Student: The target is nucleoside 2-deoxyribosyltransferase from Alphaproteobacteria.

Target sequence: MRIYLSGPISGASCEEIADWRMQAAAMLPAGVDVYDPASSPYDAELASDVPKTPSAALARLMHGRLVVDRNKHIIQSSDVMLANFLHSDRASIGSIGEIFWANAFRIPIVIVREQSGNVHDHAMLNAIASVVTSSLEGGCEAALNILGTDARVGGHG

Starting nanobody: DVQLVESGGGLVQPGGSLRLSCAYSGSTSTLLAMDWYRQAPGKERELVAGIILVGPDGADSTNYADSVKGRFTISRDSAKNTVYLQMNSLKPEDTAVYYCNARYWDGFITRDYWGQGTQVTVSS

This is the structural model for those sequences.
Amino acid sequence: MRIYLSGPISGASCEEIADWRMQAAAMLPAGVDVYDPASSPYDAELASDVPKTPSAALARLMHGRLVVDRNKHIIQSSDVMLANFLHSDRASIGSIGEIFWANAFRIPIVIVREQSGNVHDHAMLNAIASVVTSSLEGGCEAALNILGTDARVGGHG
Amino acid sequence: DVQLVESGGGLVQPGGSLRLSCAYSGSTSTLLAMDWYRQAPGKERELVAGIILVGPDGADSTNYADSVKGRFTISRDSAKNTVYLQMNSLKPEDTAVYYCNARYWDGFITRDYWGQGTQVTVSS
């Protein structure tokens, strides 16, 4: 069983991007695979070194296309999407696009965000989410319930 | 490849104690969590205790099944790359094969690794 992690990348530090994703991955039990393409080794540093023959603009476009195609493929093979928008003050175009791919592929979507005041509190996102929760722990719990796996997250701690 | 070596199982009387060990090695990937599972004959494998190593404050976070709370303690010795399960006040219901699981982050996906299991038998 596979969970795809989605969330903002633009405007976040590398530590901010990785921290909640590793915490989510650690809270989920054995037998649940977690994909996080934002932690992929195919980051912008690799792309900036490789495309020396095309113009910088063309090379950037080709890299973005490969990232889009890769992520779409991984989402299509996933069983649940966990989208985390906690502490997000700008609309994440990339994560919203990934959510609509998941919806088109009929993959259940768990959204994690503040109950009010989050820019992603939007009628279209609310309509396609299977669950909206207000904590990362609650999001992991909801994803496990959708998979039919016993919840291990949020033990009495 | 990651390797897990379990030890410390055996036969013990009700009310007795055992300490299970799980030594891990062989990866440059980030270790996220270590868990102990158990499987009694005819039952599904169940989580007994877990330790999360990537907590927000850098401190390890532990969790326990209700059936073992107050009797079992999971701990880690990072210098020895070993996780322990101290089992006190053992009951016949604790009889099972105990499995160590290590959950790693290999850069973009989680990987689970399992030990071979160690038998714990609680009987008079």
């Amino acid at each position: 069983m596979r969970i795809y992690l989605s969330g903002p990348i633009s405007g976040a530090s590398c530590e901010e991007i990785a921290d909640w994703r590793m915490q989510a991955a650690a809270m989920l039990p054995a037998g649940v695979d977690v994909y996080d393409p934002a932690s992929s080794p195919y980051d912008a540093e690799l792309a900036s070194d490789v495309p020396k023959t095309p113009s910088a603009a063309l090379a950037r476009l080709m890299h973005g296309r490969l990232v889009v195609d890769r992520n779409k493929h991984i989402i299509q093979s996933s069983d649940v999407m966990l989208a985390n928008f906690l502490h997000s003050d700008r609309a994440s175009i990339g994560s919203i696009g990934e959510i609509f791919w998941a919806n088109a592929f009929r993959i259940p979507i768990v959204i994690v965000r503040e109950q009010s005041g989050n820019v992603h509190d939007h009628a279209m996102l609310n309509a396609i989410a299977s669950v909206v929760t207000s904590s990362l722990e609650g999001g992991c719990e909801a994803a496990l319930n959708i998979l039919g796996t016993d919840a291990r997250v949020g033990g009495h701690g | 490849d990651v390797q897990l070596v379990e030890s410390g199982g055996g036969l013990v009387q009700p009310g007795g104690s055992l300490r299970l060990s799980c030594a891990y090695s062989g990866s440059t990937s980030t270790l996220l969590a270590m868990d102990w599972y158990r499987q009694a004959p005819g039952k599904e494998r169940e989580l007994v205790a877990g330790i999360i190593l990537v907590g927000p404050d850098g401190a390890d976070s532990t969790n326990y099944a209700d059936s073992v709370k107050g009797r079992f303690t999971i701990s880690r010795d990072s210098a020895k790359n070993t996780v322990y399960l101290q089992m006190n006040s053992l009951k016949p219901e604790d009889t099972a094969v105990y499995y160590c699981n290590a959950r790693y982050w290999d850069g973009f996906i989680t990987r689970d690794y399992w030990g071979q299991g160690t038998q714990v038998t609680v009987s008079s």

Tutor: All the structures and effects we discuss are a model's predictions, unverified by measurement.

Student: Numbering each chain sequentially, what does I52V in the nanobody's CDR2 do?

Tutor: Predicted affinity falls. Ile52 rests against the target's helical Ala26 and Met27, whereas valine, one carbon smaller, reaches only Ala26. The lost hydrophobic contact probably explains the drop. The starting sequence remains the working design.

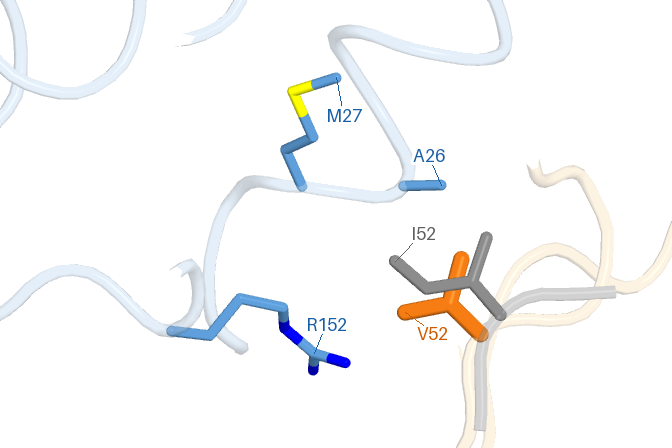
I52V beside target Ala26, Met27 and Arg152, with the old side chain gray, the new one orange and target residues blue. Only one of the repeated predictions is pictured each time, with dashes for its possible hydrogen bonds; a bond that most other predictions lack is treated as absent in the text.

Student: What about D112N, in CDR3?

Tutor: Predicted binding is weaker, so Asp112 stays. It lies against the target's Ala30 and hydrogen-bonds to the Gly31 backbone. Removing its charge might seem helpful with the target's Asp33 nearby, but the model cannot place the asparagine variant reliably. The carboxylate may be the better hydrogen-bond acceptor here.

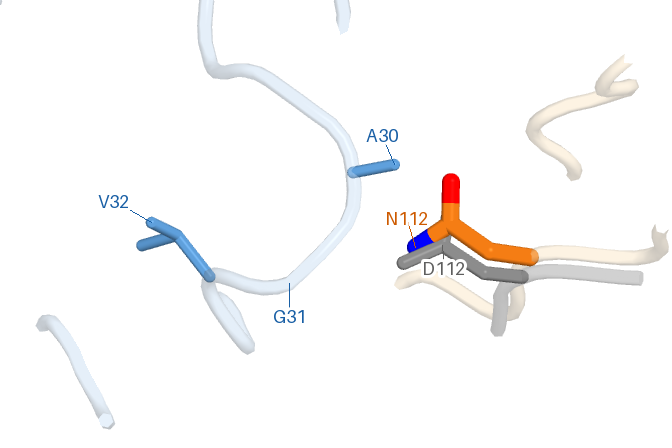
D112N with target Ala30, Gly31 and Val32.

Student: And G107M, in the same loop?

Tutor: Predicted affinity is about level. Gly107 only grazes the target's Ser39 and Ser40, and methionine similarly skims Ser39 and Pro41. The binder's Trp105 gains contact with target Val34, to no evident benefit. The mutation is set aside.

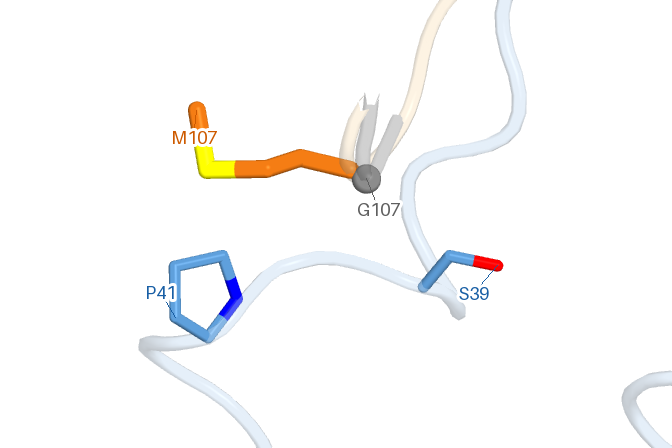
G107M near target Ser39 and Pro41.

Student: How does D112E fare?

Tutor: That candidate is far less likely to bind, by the model, which finds no dependable position for it. Glutamate keeps the charge but adds a carbon. Taken with asparagine, this suggests that the bond to the target's Gly31 backbone needs both aspartate's charge and its short reach. Asp112 is retained.

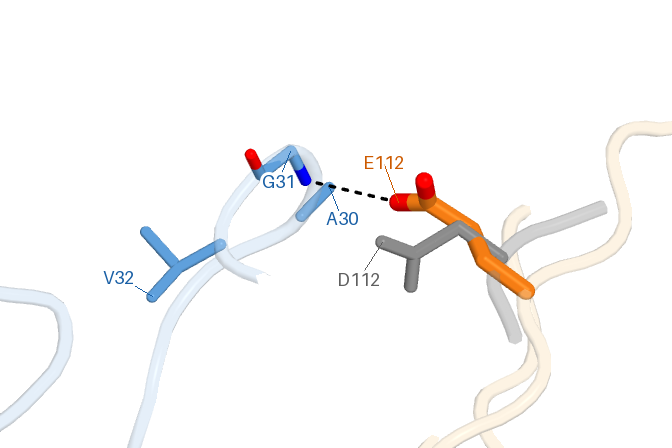
D112E with target Ala30, Gly31 and Val32.

Student: What happens with T110P in CDR3?

Tutor: Predicted binding hardly changes. Thr110 hydrogen-bonds to the backbone of Val34, on a target strand. Proline, lacking an amide hydrogen and a hydroxyl, loses that bonding but still touches Ala25 and Val34.

The nanobody also shifts. Its Phe108 trades a backbone bond with target Asp36 for one with Ser39, and its Val54 and Asn63 meet target Gln23 and Arg152, respectively. Such gains may offset the losses. The working design keeps threonine.

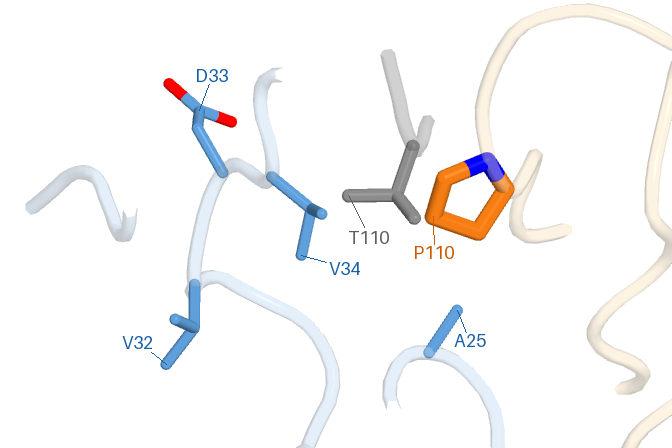
T110P with target Ala25, Val32, Asp33 and Val34.

Student: What does G107E give?

Tutor: It is predicted to boost binding, and it enters the working design. Like glycine, glutamate only brushes the target's Ser39 and Ser40, now along with Pro41, so the contacts don't explain the gain. Since methionine made no difference, merely adding a side chain seems insufficient.

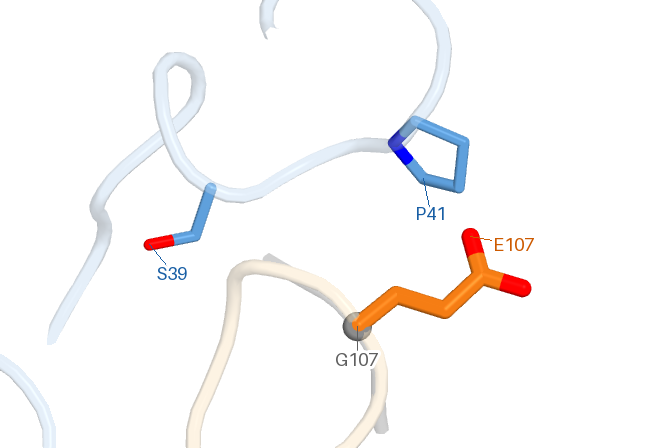
G107E near target Ser39 and Pro41.

Student: And I109R, two residues along?

Tutor: Predicted affinity rises. Ile109 leans on Tyr35 in the target strand. Arginine's long side chain preserves that contact and adds a hydrogen bond to the tyrosine, while the binder's Phe108 now meets Tyr35 too. Combining a nonpolar stem with a polar tip plausibly suits this partner. Arg109 is carried forward alongside Glu107.

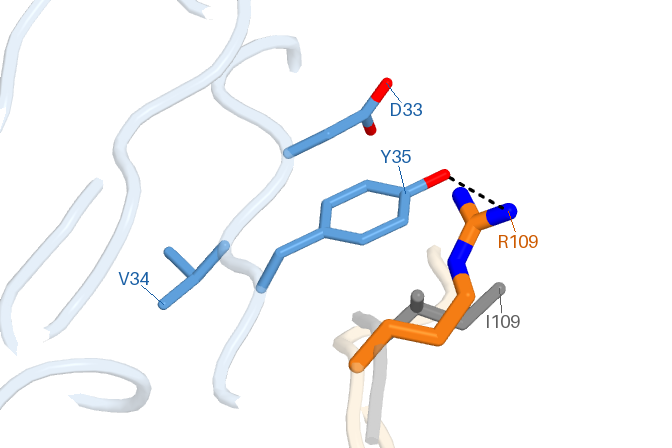
I109R against target Asp33, Val34 and Tyr35.

Student: What about F108R, between those two?

Tutor: This candidate is predicted to bind more weakly. The Phe108 ring nestles against the target's Tyr35, Pro37 and Ser40. Arginine keeps the backbone bond to Asp36, but gives up that packing and brings a positive charge close to the target's Arg70. Both probably count against it, and phenylalanine stays.

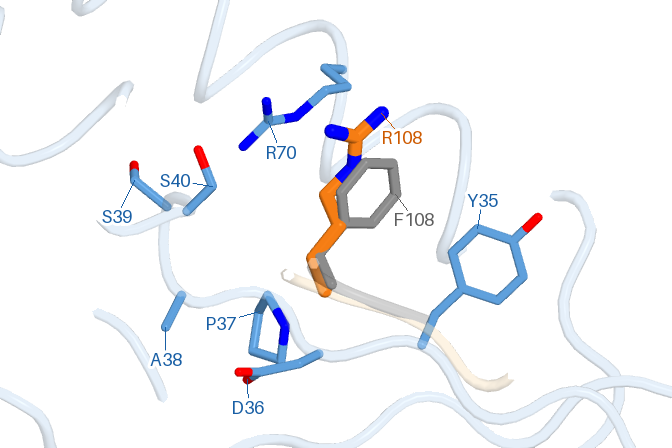
F108R with target Tyr35 through Ser40, and Arg70.

Student: How does W105K, also in CDR3, turn out?

Tutor: It is predicted to diminish binding, so it is dropped. Trp105 spans the target's Met22, Ala25, Val34, Asp36 and Ser39. Lysine forms a salt bridge with Asp36 and a hydrogen bond with Ser39, but abandons the hydrophobic residues. Elsewhere, the binder's Tyr37 loses hold of target Ala30, and its Arg109 loses the bond to Tyr35. The new polar contacts apparently cannot replace a broad aromatic surface.

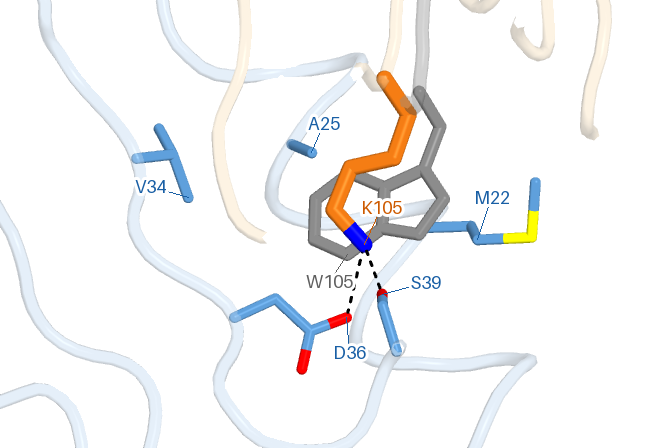
W105K among target Met22, Ala25, Val34, Asp36 and Ser39.

Student: And N101S, at the base of CDR3?

Tutor: Predicted binding is stronger, and Ser101 joins the working design. Asparagine and serine both make only glancing contact with the target's Ala30, so the contacts offer no clear reason for the improvement.

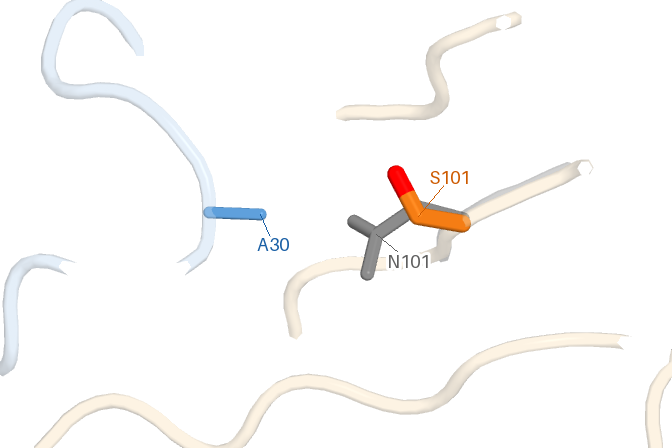
N101S near target Ala30.

Student: What does L32W do in CDR1?

Tutor: Predicted affinity falls sharply. Leu32 fits against Met22, Ala25 and Ala26 on the target helix. With tryptophan, the model no longer settles on a trustworthy arrangement, so the new contacts are unknown. The large ring may simply be too bulky there. We keep leucine.

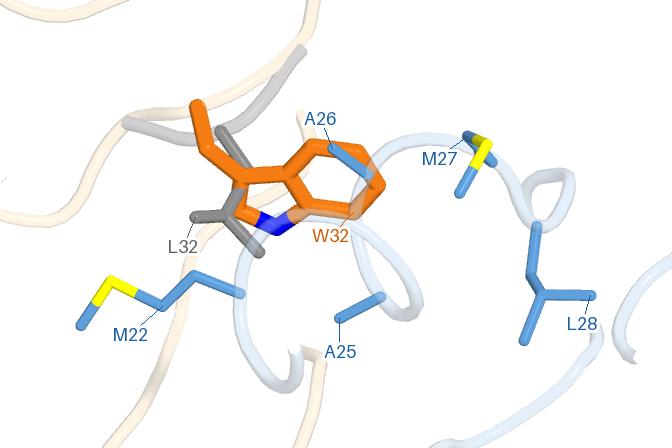
L32W, overlaid on the earlier design's pose, with target Met22 and Ala25 through Leu28.

Student: What about P56H in CDR2 together with F108E?

Tutor: The pair leaves predicted affinity essentially unchanged and is not adopted. Pro56 sits against the target's Gln23, which histidine scarcely reaches. Glu108 loses the ring's contacts with target Tyr35 and Pro37, but retains Ser40 and the Asp36 backbone bond, and forms a salt bridge with Arg70. That attraction may compensate for lost packing, which would fit arginine's poorer showing, though the two mutations' effects cannot be separated.

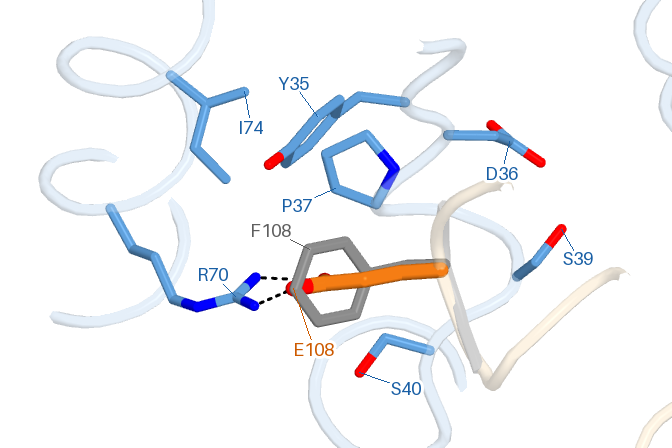
F108E with target Tyr35, Asp36, Pro37, Ser39, Ser40, Arg70 and Ile74.

Student: And G55T with P56K, both in CDR2?

Tutor: Together they make the nanobody more likely to bind, by the model, and both go into the working design. Gly55 skims the target's Ile17 and Gln23, while threonine skims Ala18 and Gln23. Lys56 touches Gln23 more lightly than proline does. Meanwhile, the binder's Val54 gains packing against Gln23, and its Trp105 loses target Ser39. Replacing glycine and proline might reshape the loop favorably, but the contacts explain little, and neither mutation can be credited alone.

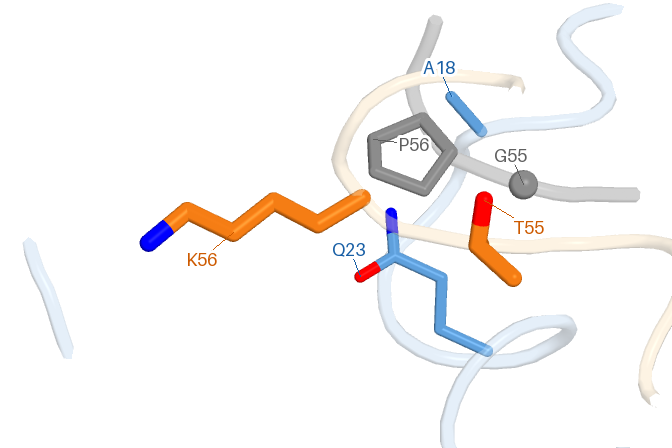
G55T and P56K near target Ala18 and Gln23.

Student: How does R103V in CDR3 fare?

Tutor: Predicted binding is much weaker, and the model cannot say with confidence where this candidate sits. Arg103 hydrogen-bonds to the target backbone at Ala25, Leu28, Pro29 and Val32, where the helix gives way to a loop. Valine's short, nonpolar side chain can make none of those bonds, so it probably removes an anchor. Arginine remains.

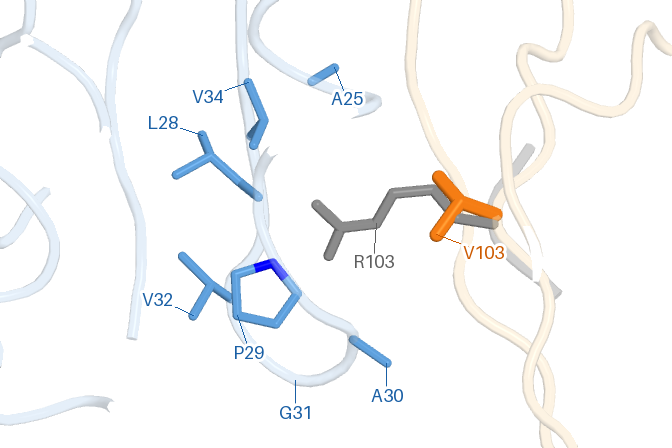
R103V, overlaid on the earlier design's pose, with target Ala25, Leu28 through Val32, and Val34.

Student: And D35S, in CDR1?

Tutor: Predicted affinity holds roughly steady. Asp35 forms a salt bridge with the target's Arg152, whereas serine has no lasting target contact. The binder's Leu47 and Ile52 also lose Arg152, but its Asn63 picks up target Gly154 and Gly155, and its Trp105 regains Ser39. The bridge therefore seems dispensable, or at least replaceable. The working design keeps aspartate.

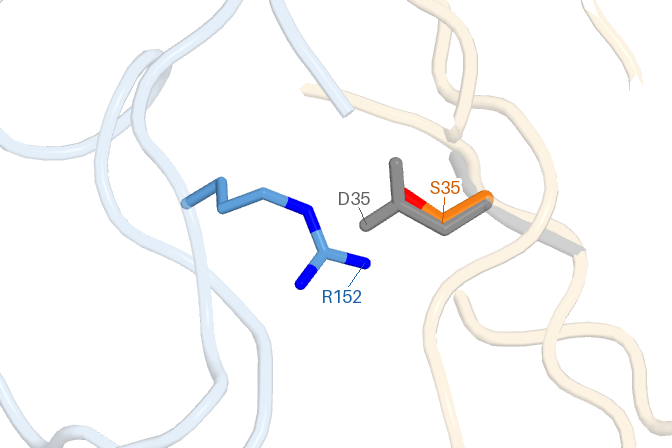
D35S near target Arg152.

Student: Which design comes out best overall?

Tutor: The one carrying G55T, P56K, N101S, G107E and I109R. It is predicted to bind far more tightly than the starting nanobody, and the model is confident of its interface.

Its sequence is: DVQLVESGGGLVQPGGSLRLSCAYSGSTSTLLAMDWYRQAPGKERELVAGIILVTKDGADSTNYADSVKGRFTISRDSAKNTVYLQMNSLKPEDTAVYYCSARYWDEFRTRDYWGQGTQVTVSS

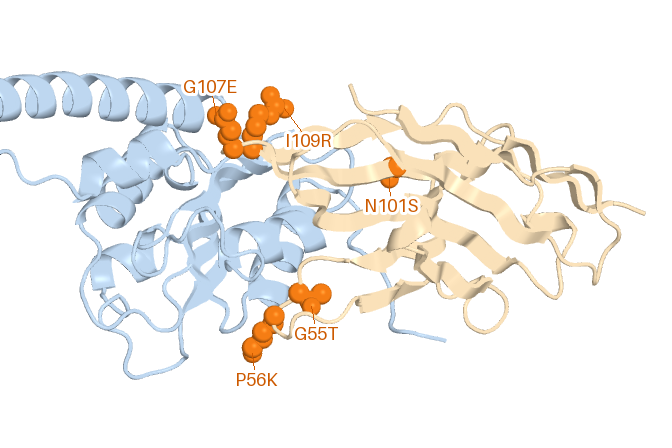
The final complex, with the target pale blue, the nanobody pale orange and side chains that differ from the start as orange spheres.

Student: So what does this target want from a binder?

Tutor: The predictions favor well-fitted hydrophobic side chains against the target helix around Met22 to Met27: leucine at binder position 32, isoleucine at 52 and tryptophan at 105. The following target loop offers backbone hydrogen bonds, best met among the variants tried by the binder's Arg103 and Asp112, while framework Tyr37 and Trp114 rest against target Ala30.

Further along, the binder's Thr110 and Phe108 pair with the target backbone at Val34 and Asp36, although proline is tolerated at 110. Target Tyr35 appears to suit the ring of Phe108 and the packing and hydrogen bonding of Arg109. At the binder's margins, the model prefers Ser101, Glu107 and the Thr55 and Lys56 pair, for unclear reasons.

The predictions argue against enlarging Leu32 to tryptophan, trimming Ile52, exchanging Trp105 for lysine, stripping away Arg103's hydrogen bonds, making even conservative changes to Asp112, or placing a positive charge at 108 beside the target's Arg70.